Interviewer: What is the target?

Designer: A 2Fe-2S iron-sulfur cluster binding domain-containing protein from a Saprospiraceae bacterium, possibly just one domain of it. The site spans several strands and neighboring loops.

Interviewer: The target sequence is: MEWLTVYIRDKNQIDHAIQIPNEASYSLMELLKASELPILGTCGGMALCASCHIYVHSENILPGMKDAEELLLDSLVNSQTNSRLSCQIPVGDYLDQLIIEIADQ

The starting nanobody is: QVQLVESGGGLVQAGGSLRLSCAASGIIVSEKLMAWYRQDPGKQRALVARILPDGGILYDDSVKGRFTISRDNAKNTVHLQMNSLKPEDTAVYYCNAREVFGRDGYWGQGTQVTVSS

Backbone model:
């Protein structure tokens, strides 16, 4: 089983390095939730996953945004050019050594 | 004041080797994300290799197995060992230092690497 390393700054400004399995059936959000870190706010049953908003600080080439992700991010006050929704990013080799920050400030 | 000074560039024949060095002052290299970038004419700088404070290393696919990034904490210096050089490795190489979870960073002035056929 291949393992990927992801570096995370959580919403409490605490830094973590976690190992996630390279399982393409999961999204990044799903593996972050499984890590038991205080990483996510609430999704509240909404179709929009604003609570999975992250900033990407590394040069990994991630799958491109679809229109729905771009539209949601455009509606958020704290969006930046490096913003993504972790629920929209499938797990894959491109995640190894990813550096992200939870956008909950 | 932060200063990054690259050295070790030059002209080399294909198949040869070079060792780039980045001497840092005003920061501690073991506490920063240290990286080497390259710049081709008319293009944006592209990551070649980086090393994290915990020792985590990432290489661009085009250099894996040929280039090695390392850190000498006693000399506050970062190196890029470049082996099996190809003409397409010709570029200006820049040392970069930044916070792991930040956008602020410092750049050296660059060192030219030229690989001839």
């Amino acid at each position: 089983m291949e393992w990927l390393t992801v570096y995370i700054r959580d919403k409490n400004q605490i830094d973590h390095a976690i190992q996630i399995p390279n399982e393409a059936s999961y999204s990044l959000m799903e593996l972050l939730k499984a890590s038991e870190l205080p990483i996510l706010g609430t999704c509240g049953g909404m179709a929009l996953c604003a609570s999975c908003h992250i900033y990407v600080h590394s040069e990994n080439i991630l799958p491109g945004m679809k229109d729905a992700e771009e539209l949601l991010l455009d509606s958020l006050v704290n969006s930046q050019t490096n913003s993504r929704l972790s629920c929209q990013i499938p797990v894959g080799d491109y995640l190894d050594q990813l550096i992200i920050e939870i956008a909950d400030q | 004041q932060v200063q990054l000074v690259e050295s070790g560039g030059g002209l080399v024949q294909a198949g040869g080797s070079l060792r780039l060095s980045c001497a840092a002052s005003g920061i501690i290299v073991s506490e920063k994300l240290m990286a080497w970038y390259r710049q081709d004419p008319g293009k944006q700088r592209a990551l070649v290799a980086r090393i994290l404070p915990d020792g985590g290393i990432l290489y661009d696919d085009s250099v894996k197995g040929r280039f090695t990034i390392s850190r000498d904490n006693a000399k506050n210096t970062v190196h890029l060992q470049m082996n099996s050089l190809k003409p397409e490795d010709t570029a200006v190489y820049y040392c970069n230092a930044r916070e792991v979870f930040g956008r602020d960073g410092y750049w050296g002035q660059g060192t030219q690497v030229t690989v001839s056929s």

How should we read the results?

Designer: All structures and binding effects are computed, with none tested experimentally. Numbering is sequential along each chain. Every substitution is in the nanobody, and each mutant is compared with the template, the best design so far.

Interviewer: What does F101K do in CDR3?

Designer: Phe101 has no dependable contacts, because the starting design cannot be placed confidently. The mutant underperforms in silico and is dropped. Its pose is also uncertain, so contacts cannot explain the difference.

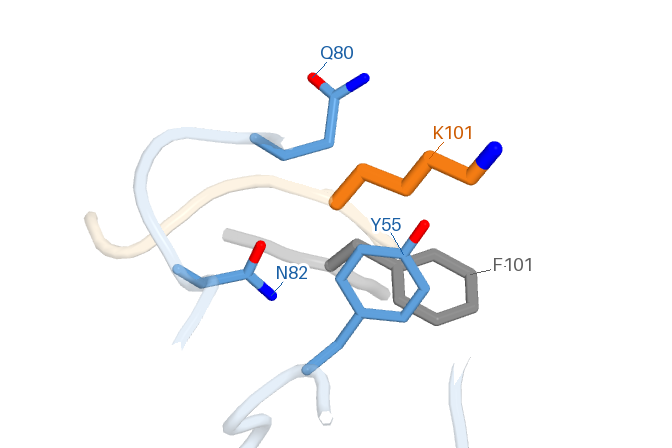
F101K near target Tyr55, Gln80 and Asn82, with the old binder laid onto the new pose, the old side chain gray, the new orange and target residues blue. Throughout, dashed lines are the polar contacts of just the one model drawn; the discussion ignores those that don't recur across predictions.

Interviewer: And V100M, next door?

Designer: Val100 likewise has no reliable partners. This mutant outperforms in silico by a wide margin and becomes the template. A confident pose emerges, with Met100 against target Tyr7 and Ile99. Its longer, flexible side chain probably reaches a hydrophobic patch that valine cannot cover.

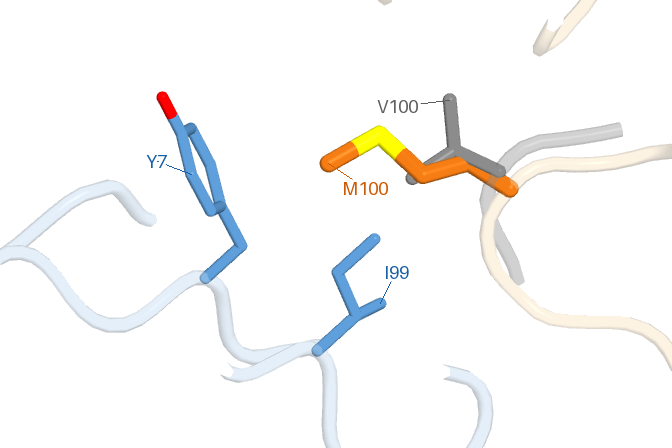
V100M with target Tyr7 and Ile99.

Interviewer: What about R50L with G102Q?

Designer: In CDR2, Arg50 hydrogen-bonds to target Gln97 through both its side chain and backbone; in CDR3, Gly102's backbone bonds to target His57. The pair underperforms badly in silico, so the template stays. The pose becomes uncertain. Leucine cannot supply arginine's hydrogen bonds, though either substitution could be responsible.

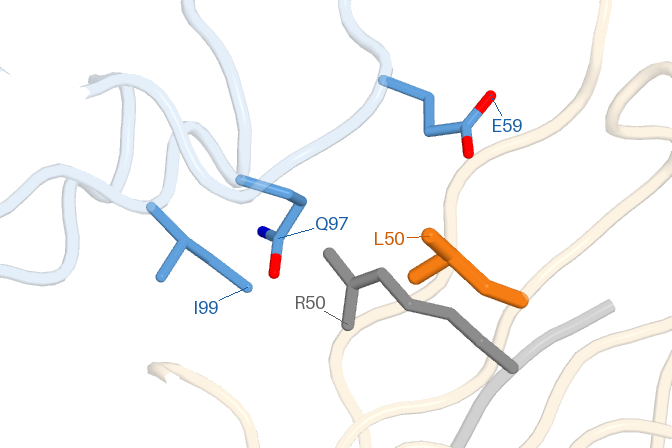
R50L with target Glu59, Gln97 and Ile99.

Interviewer: And L52T with G102N?

Designer: Leu52, in CDR2, rests against target Tyr7, and Gly102 has that bond to target His57. The mutant outperforms in silico, and both substitutions carry forward. Thr52 and nanobody Asp54 now each pack against and hydrogen-bond to Tyr7, while Asn102 only grazes His57. Arg50 trades its bond to target Gln97's side chain for contact with target Ile99. The bonds around Tyr7 may explain the gain, but neither substitution is isolated.

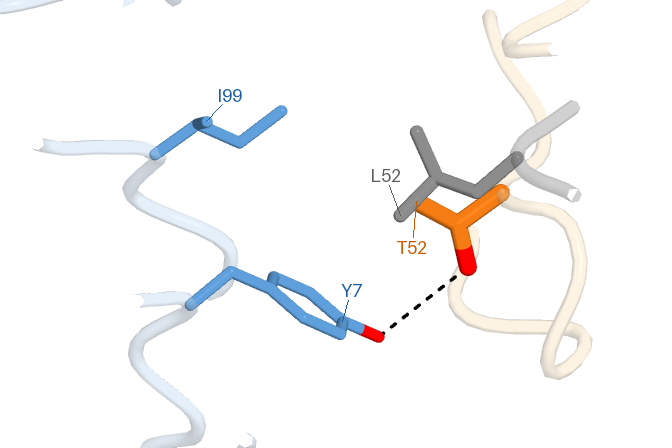
L52T with target Tyr7 and Ile99.

Interviewer: How does L33F fare in CDR1?

Designer: Leu33 just brushes target Ile99. In silico, the mutant underperforms heavily and is discarded. No reliable pose remains, perhaps because the ring crowds the neighboring interface.

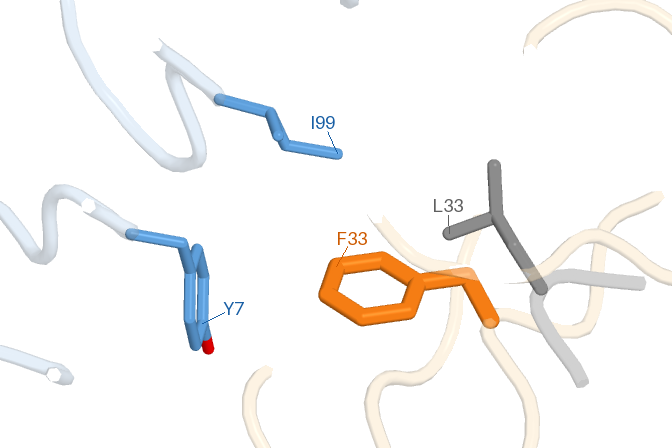
L33F with target Tyr7 and Ile99.

Interviewer: What happens with G56F in CDR2?

Designer: Gly56 lies at the fringe of target Tyr7 and Gln97. The mutant greatly underperforms in silico, leaving the template unchanged. Its placement is uncertain; the loop may need glycine's small size or backbone freedom.

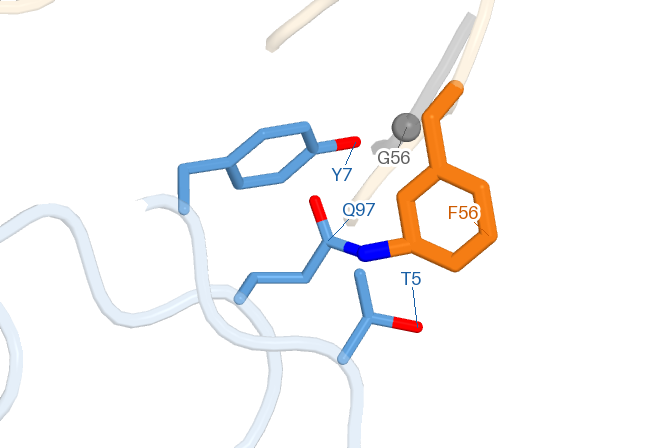
G56F with target Thr5, Tyr7 and Gln97.

Interviewer: And F101L?

Designer: Phe101 now nestles among target Tyr7, Ile8, Arg9, Asp15, His57, Ile99 and Ile100. Leucine underperforms by a large margin in silico, so phenylalanine stays. Only Arg9 and His57 remain in contact, suggesting that hydrophobicity is insufficient without the ring's broad shape.

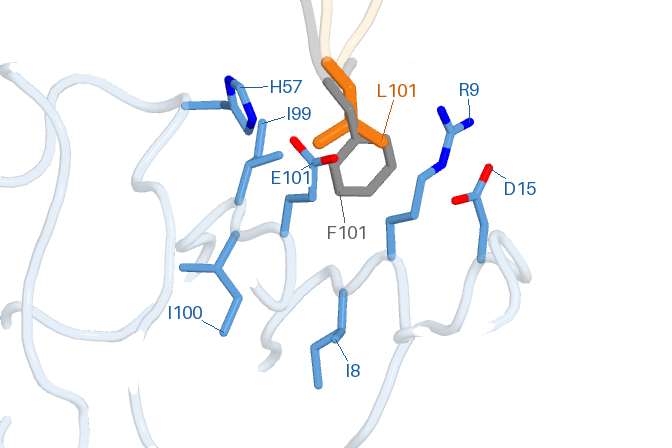
F101L with target Ile8, Arg9, Asp15, His57, Ile99, Ile100 and Glu101.

Interviewer: What about I57N in CDR2?

Designer: The nanobody's Ile57 scarcely meets target Gln97. The mutant roughly matches the template in silico and is not kept. Asparagine is equally peripheral, which probably explains why polarity matters little.

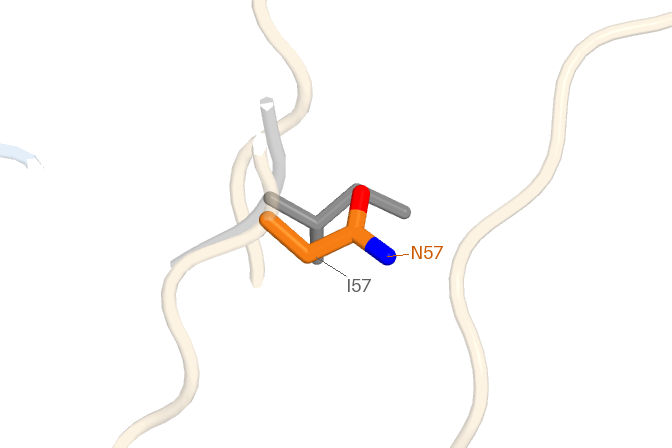
I57N, with no target residue close enough to draw.

Interviewer: And the charge reversal D54R?

Designer: Asp54, in CDR2, packs against target Tyr7 and hydrogen-bonds to it. The mutant underperforms sharply in silico and is set aside. Arg54 merely skims target Ala17, Thr52 loses its bond to Tyr7, and framework Leu47 leaves target Glu59. A short acceptor seems to suit Tyr7's hydroxyl better than a long cation.

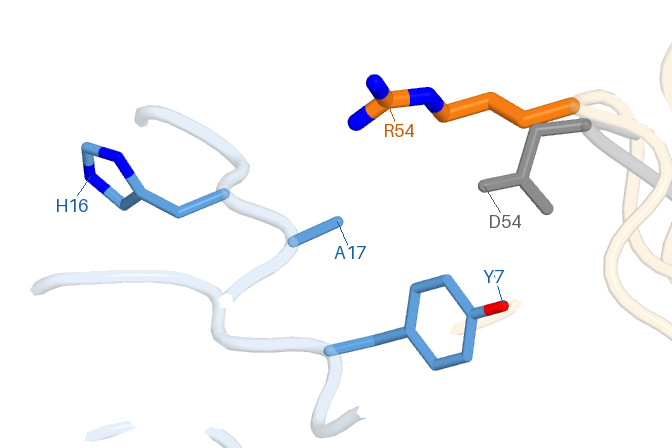
D54R with target Tyr7, His16 and Ala17.

Interviewer: What does L58K do?

Designer: Leu58, also in CDR2, leans on target Gln97. Lysine outperforms it in silico, giving a new template. Lys58 keeps that packing and adds a salt bridge to target Glu59, the likely source of the gain. Arg50 shifts its packing from target Ile99 to Glu59, while nanobody Tyr37 loses its hydrogen bond to Glu59.

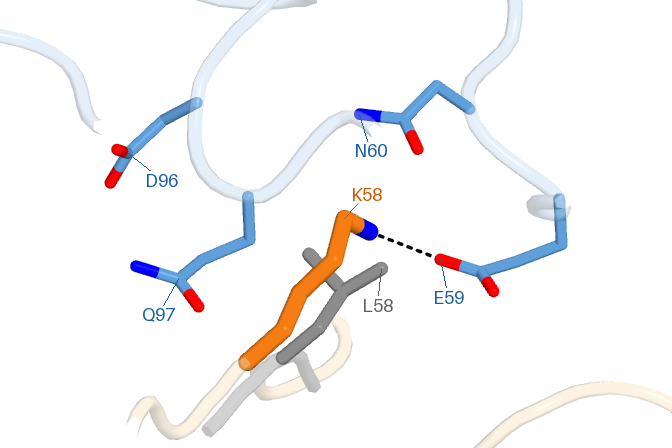
L58K with target Glu59, Asn60, Asp96 and Gln97.

Interviewer: How about L33N with F101W?

Designer: Leu33 lightly touches target Ile99, and Phe101 occupies its pocket between target Tyr7, Arg9 and His57. In silico, the combination underperforms severely and is dropped. Asn33 still grazes Ile99. Trp101 keeps most of the packing and hydrogen-bonds to target Ile100's backbone, but Lys58's salt bridge disappears. The larger ring might shift the nanobody, or Leu33 might provide internal support; this mutant cannot tell us which.

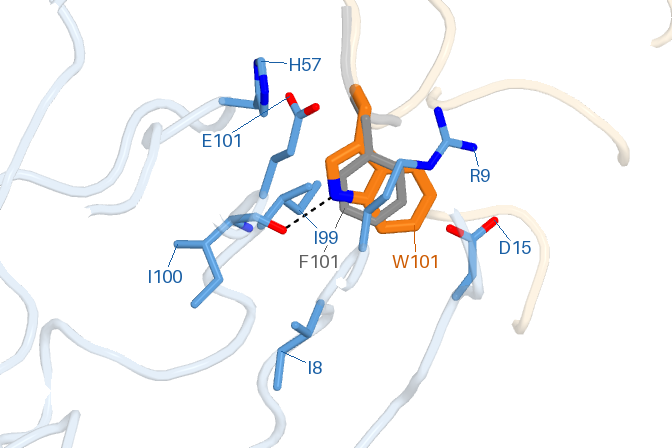
F101W with target Ile8, Arg9, Asp15, His57, Ile99, Ile100 and Glu101.

Interviewer: And R50S with G56F?

Designer: Arg50 now packs and forms a salt bridge with target Glu59, and hydrogen-bonds to target Asn60 and Gln97's backbone. Gly56 skirts target Tyr7 and Gln97. The mutant falls far short, underperforming in silico, and the template holds. No confident pose results. G56F did that alone earlier, so serine's share is unclear.

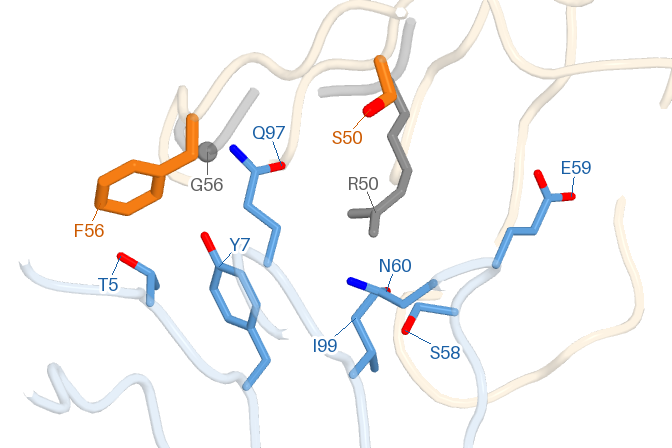
R50S and G56F with target Thr5, Tyr7, Ser58, Glu59, Asn60, Gln97 and Ile99.

Interviewer: What about R98K in CDR3?

Designer: Arg98 donates a hydrogen bond to target His57's backbone. Lysine underperforms in silico and is not adopted. It keeps the charge but hardly reaches His57, so arginine's length and bonding geometry seem to matter.

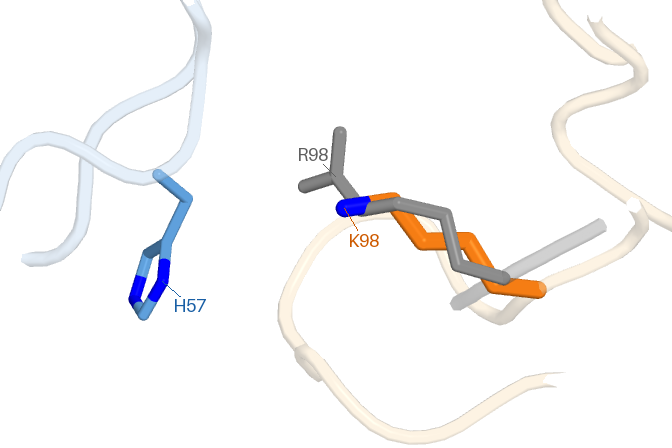
R98K with target His57.

Interviewer: And R50I with F101M?

Designer: Arg50 engages target Glu59, Asn60 and Gln97, while Phe101 fills its pocket. Together the substitutions underperform drastically in silico, and neither is kept. Ile50 only brushes Gln97. Met101 gains a backbone bond to target His57 but loses target Tyr7 and Asp15. Tyr37 picks up Glu59 as Lys58's bridge breaks. Lost charge pairing and reduced packing could both contribute.

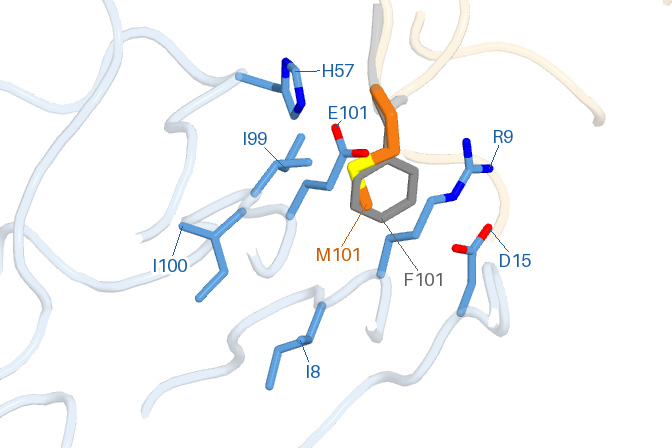
F101M with target Ile8, Arg9, Asp15, His57, Ile99, Ile100 and Glu101.

Interviewer: What happens with M100I?

Designer: Met100 spans target Tyr7 and Ile99. Isoleucine strongly underperforms in silico, so methionine remains. The new side chain touches only Ile99. Like valine, it branches near the backbone and probably lacks the reach for Tyr7.

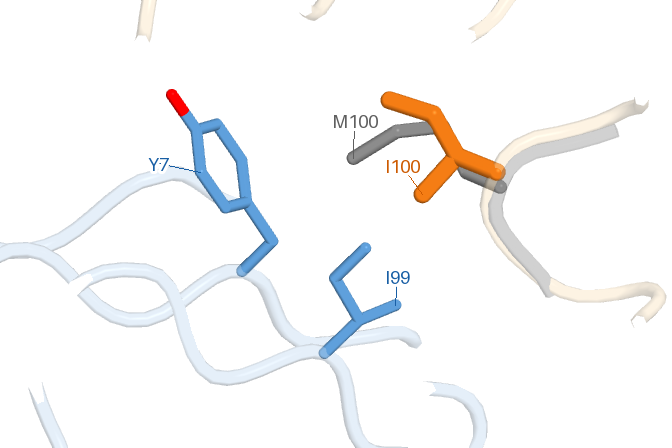
M100I with target Tyr7 and Ile99.

Interviewer: How does R50Y fare?

Designer: Arg50 ties together target Glu59, Asn60 and Gln97. In silico, the mutant underperforms by a long way and is discarded. Tyr50 packs against target Ser58, Gln97 and Ile99 and keeps the bond to Gln97's backbone. Nanobody Leu33 gains contact with Ile99, and Tyr37 and Arg103 engage Glu59. Yet the salt bridges from positions 50 and 58 and the Asn60 bond vanish, and the new contacts apparently cannot compensate.

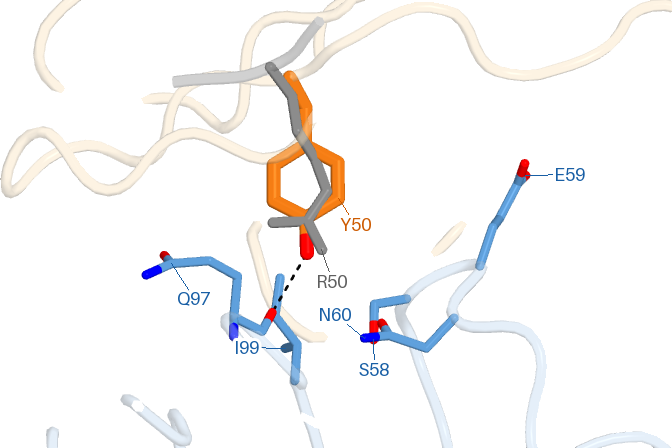
R50Y with target Ser58, Glu59, Asn60, Gln97 and Ile99.

Interviewer: And I57T?

Designer: Nanobody Ile57 has only glancing contact with target Gln97. The mutant performs about level with the template in silico and is not retained. Threonine makes the same marginal contact, again suggesting a tolerant position.

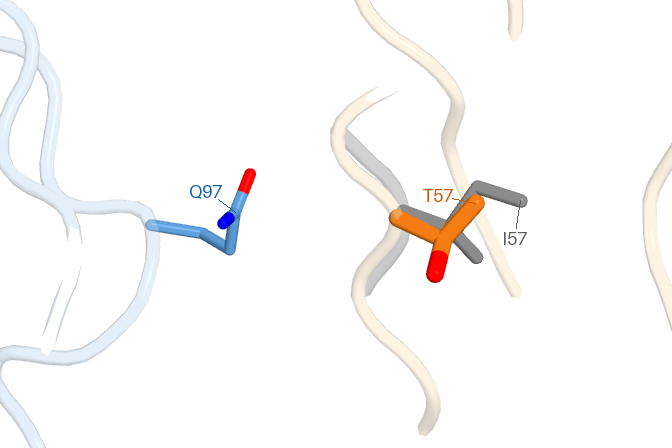
I57T with target Gln97.

Interviewer: Which design comes out best?

Designer: The one carrying V100M, L52T, G102N and L58K. It far outperforms the start in silico and has a confidently predicted interface.

Its sequence is: QVQLVESGGGLVQAGGSLRLSCAASGIIVSEKLMAWYRQDPGKQRALVARITPDGGIKYDDSVKGRFTISRDNAKNTVHLQMNSLKPEDTAVYYCNAREMFNRDGYWGQGTQVTVSS

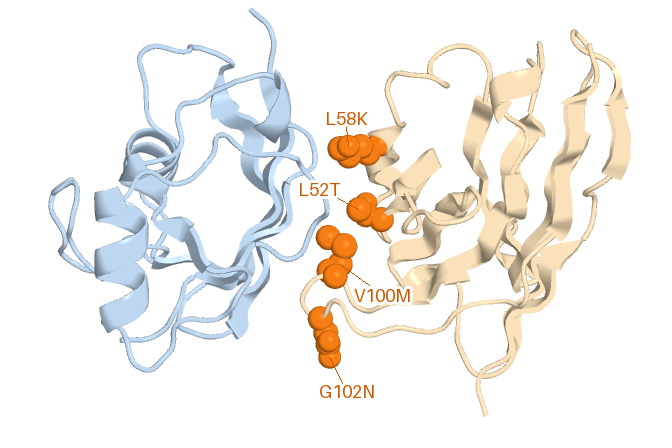
The final complex, target pale blue and binder pale orange, with side chains that differ from the start as orange spheres.

Interviewer: So what does this target want from a binder?

Designer: The predictions favor a hydrophobic CDR3 core: long, unbranched Met100 across target Tyr7 and Ile99, and aromatic Phe101 in the adjoining pocket. Around it, they favor short hydrogen-bonding residues, Thr52 and Asp54, at target Tyr7, and positive Arg50 and Lys58 at target Glu59, with Arg50 also bonding to target Asn60 and Gln97. Nanobody Arg98 reaches target His57's backbone, while Arg103 packs against that histidine and Leu47 against Glu59.

In the nanobody, they disfavor valine or isoleucine at 100, leucine at 101, arginine at 54, lysine at 98 and any tested replacement of Arg50, although only tyrosine is tried there alone. Position 57 tolerates small polar residues, but light contact does not guarantee spare room: the predictions argue against phenylalanine at both 33 and 56.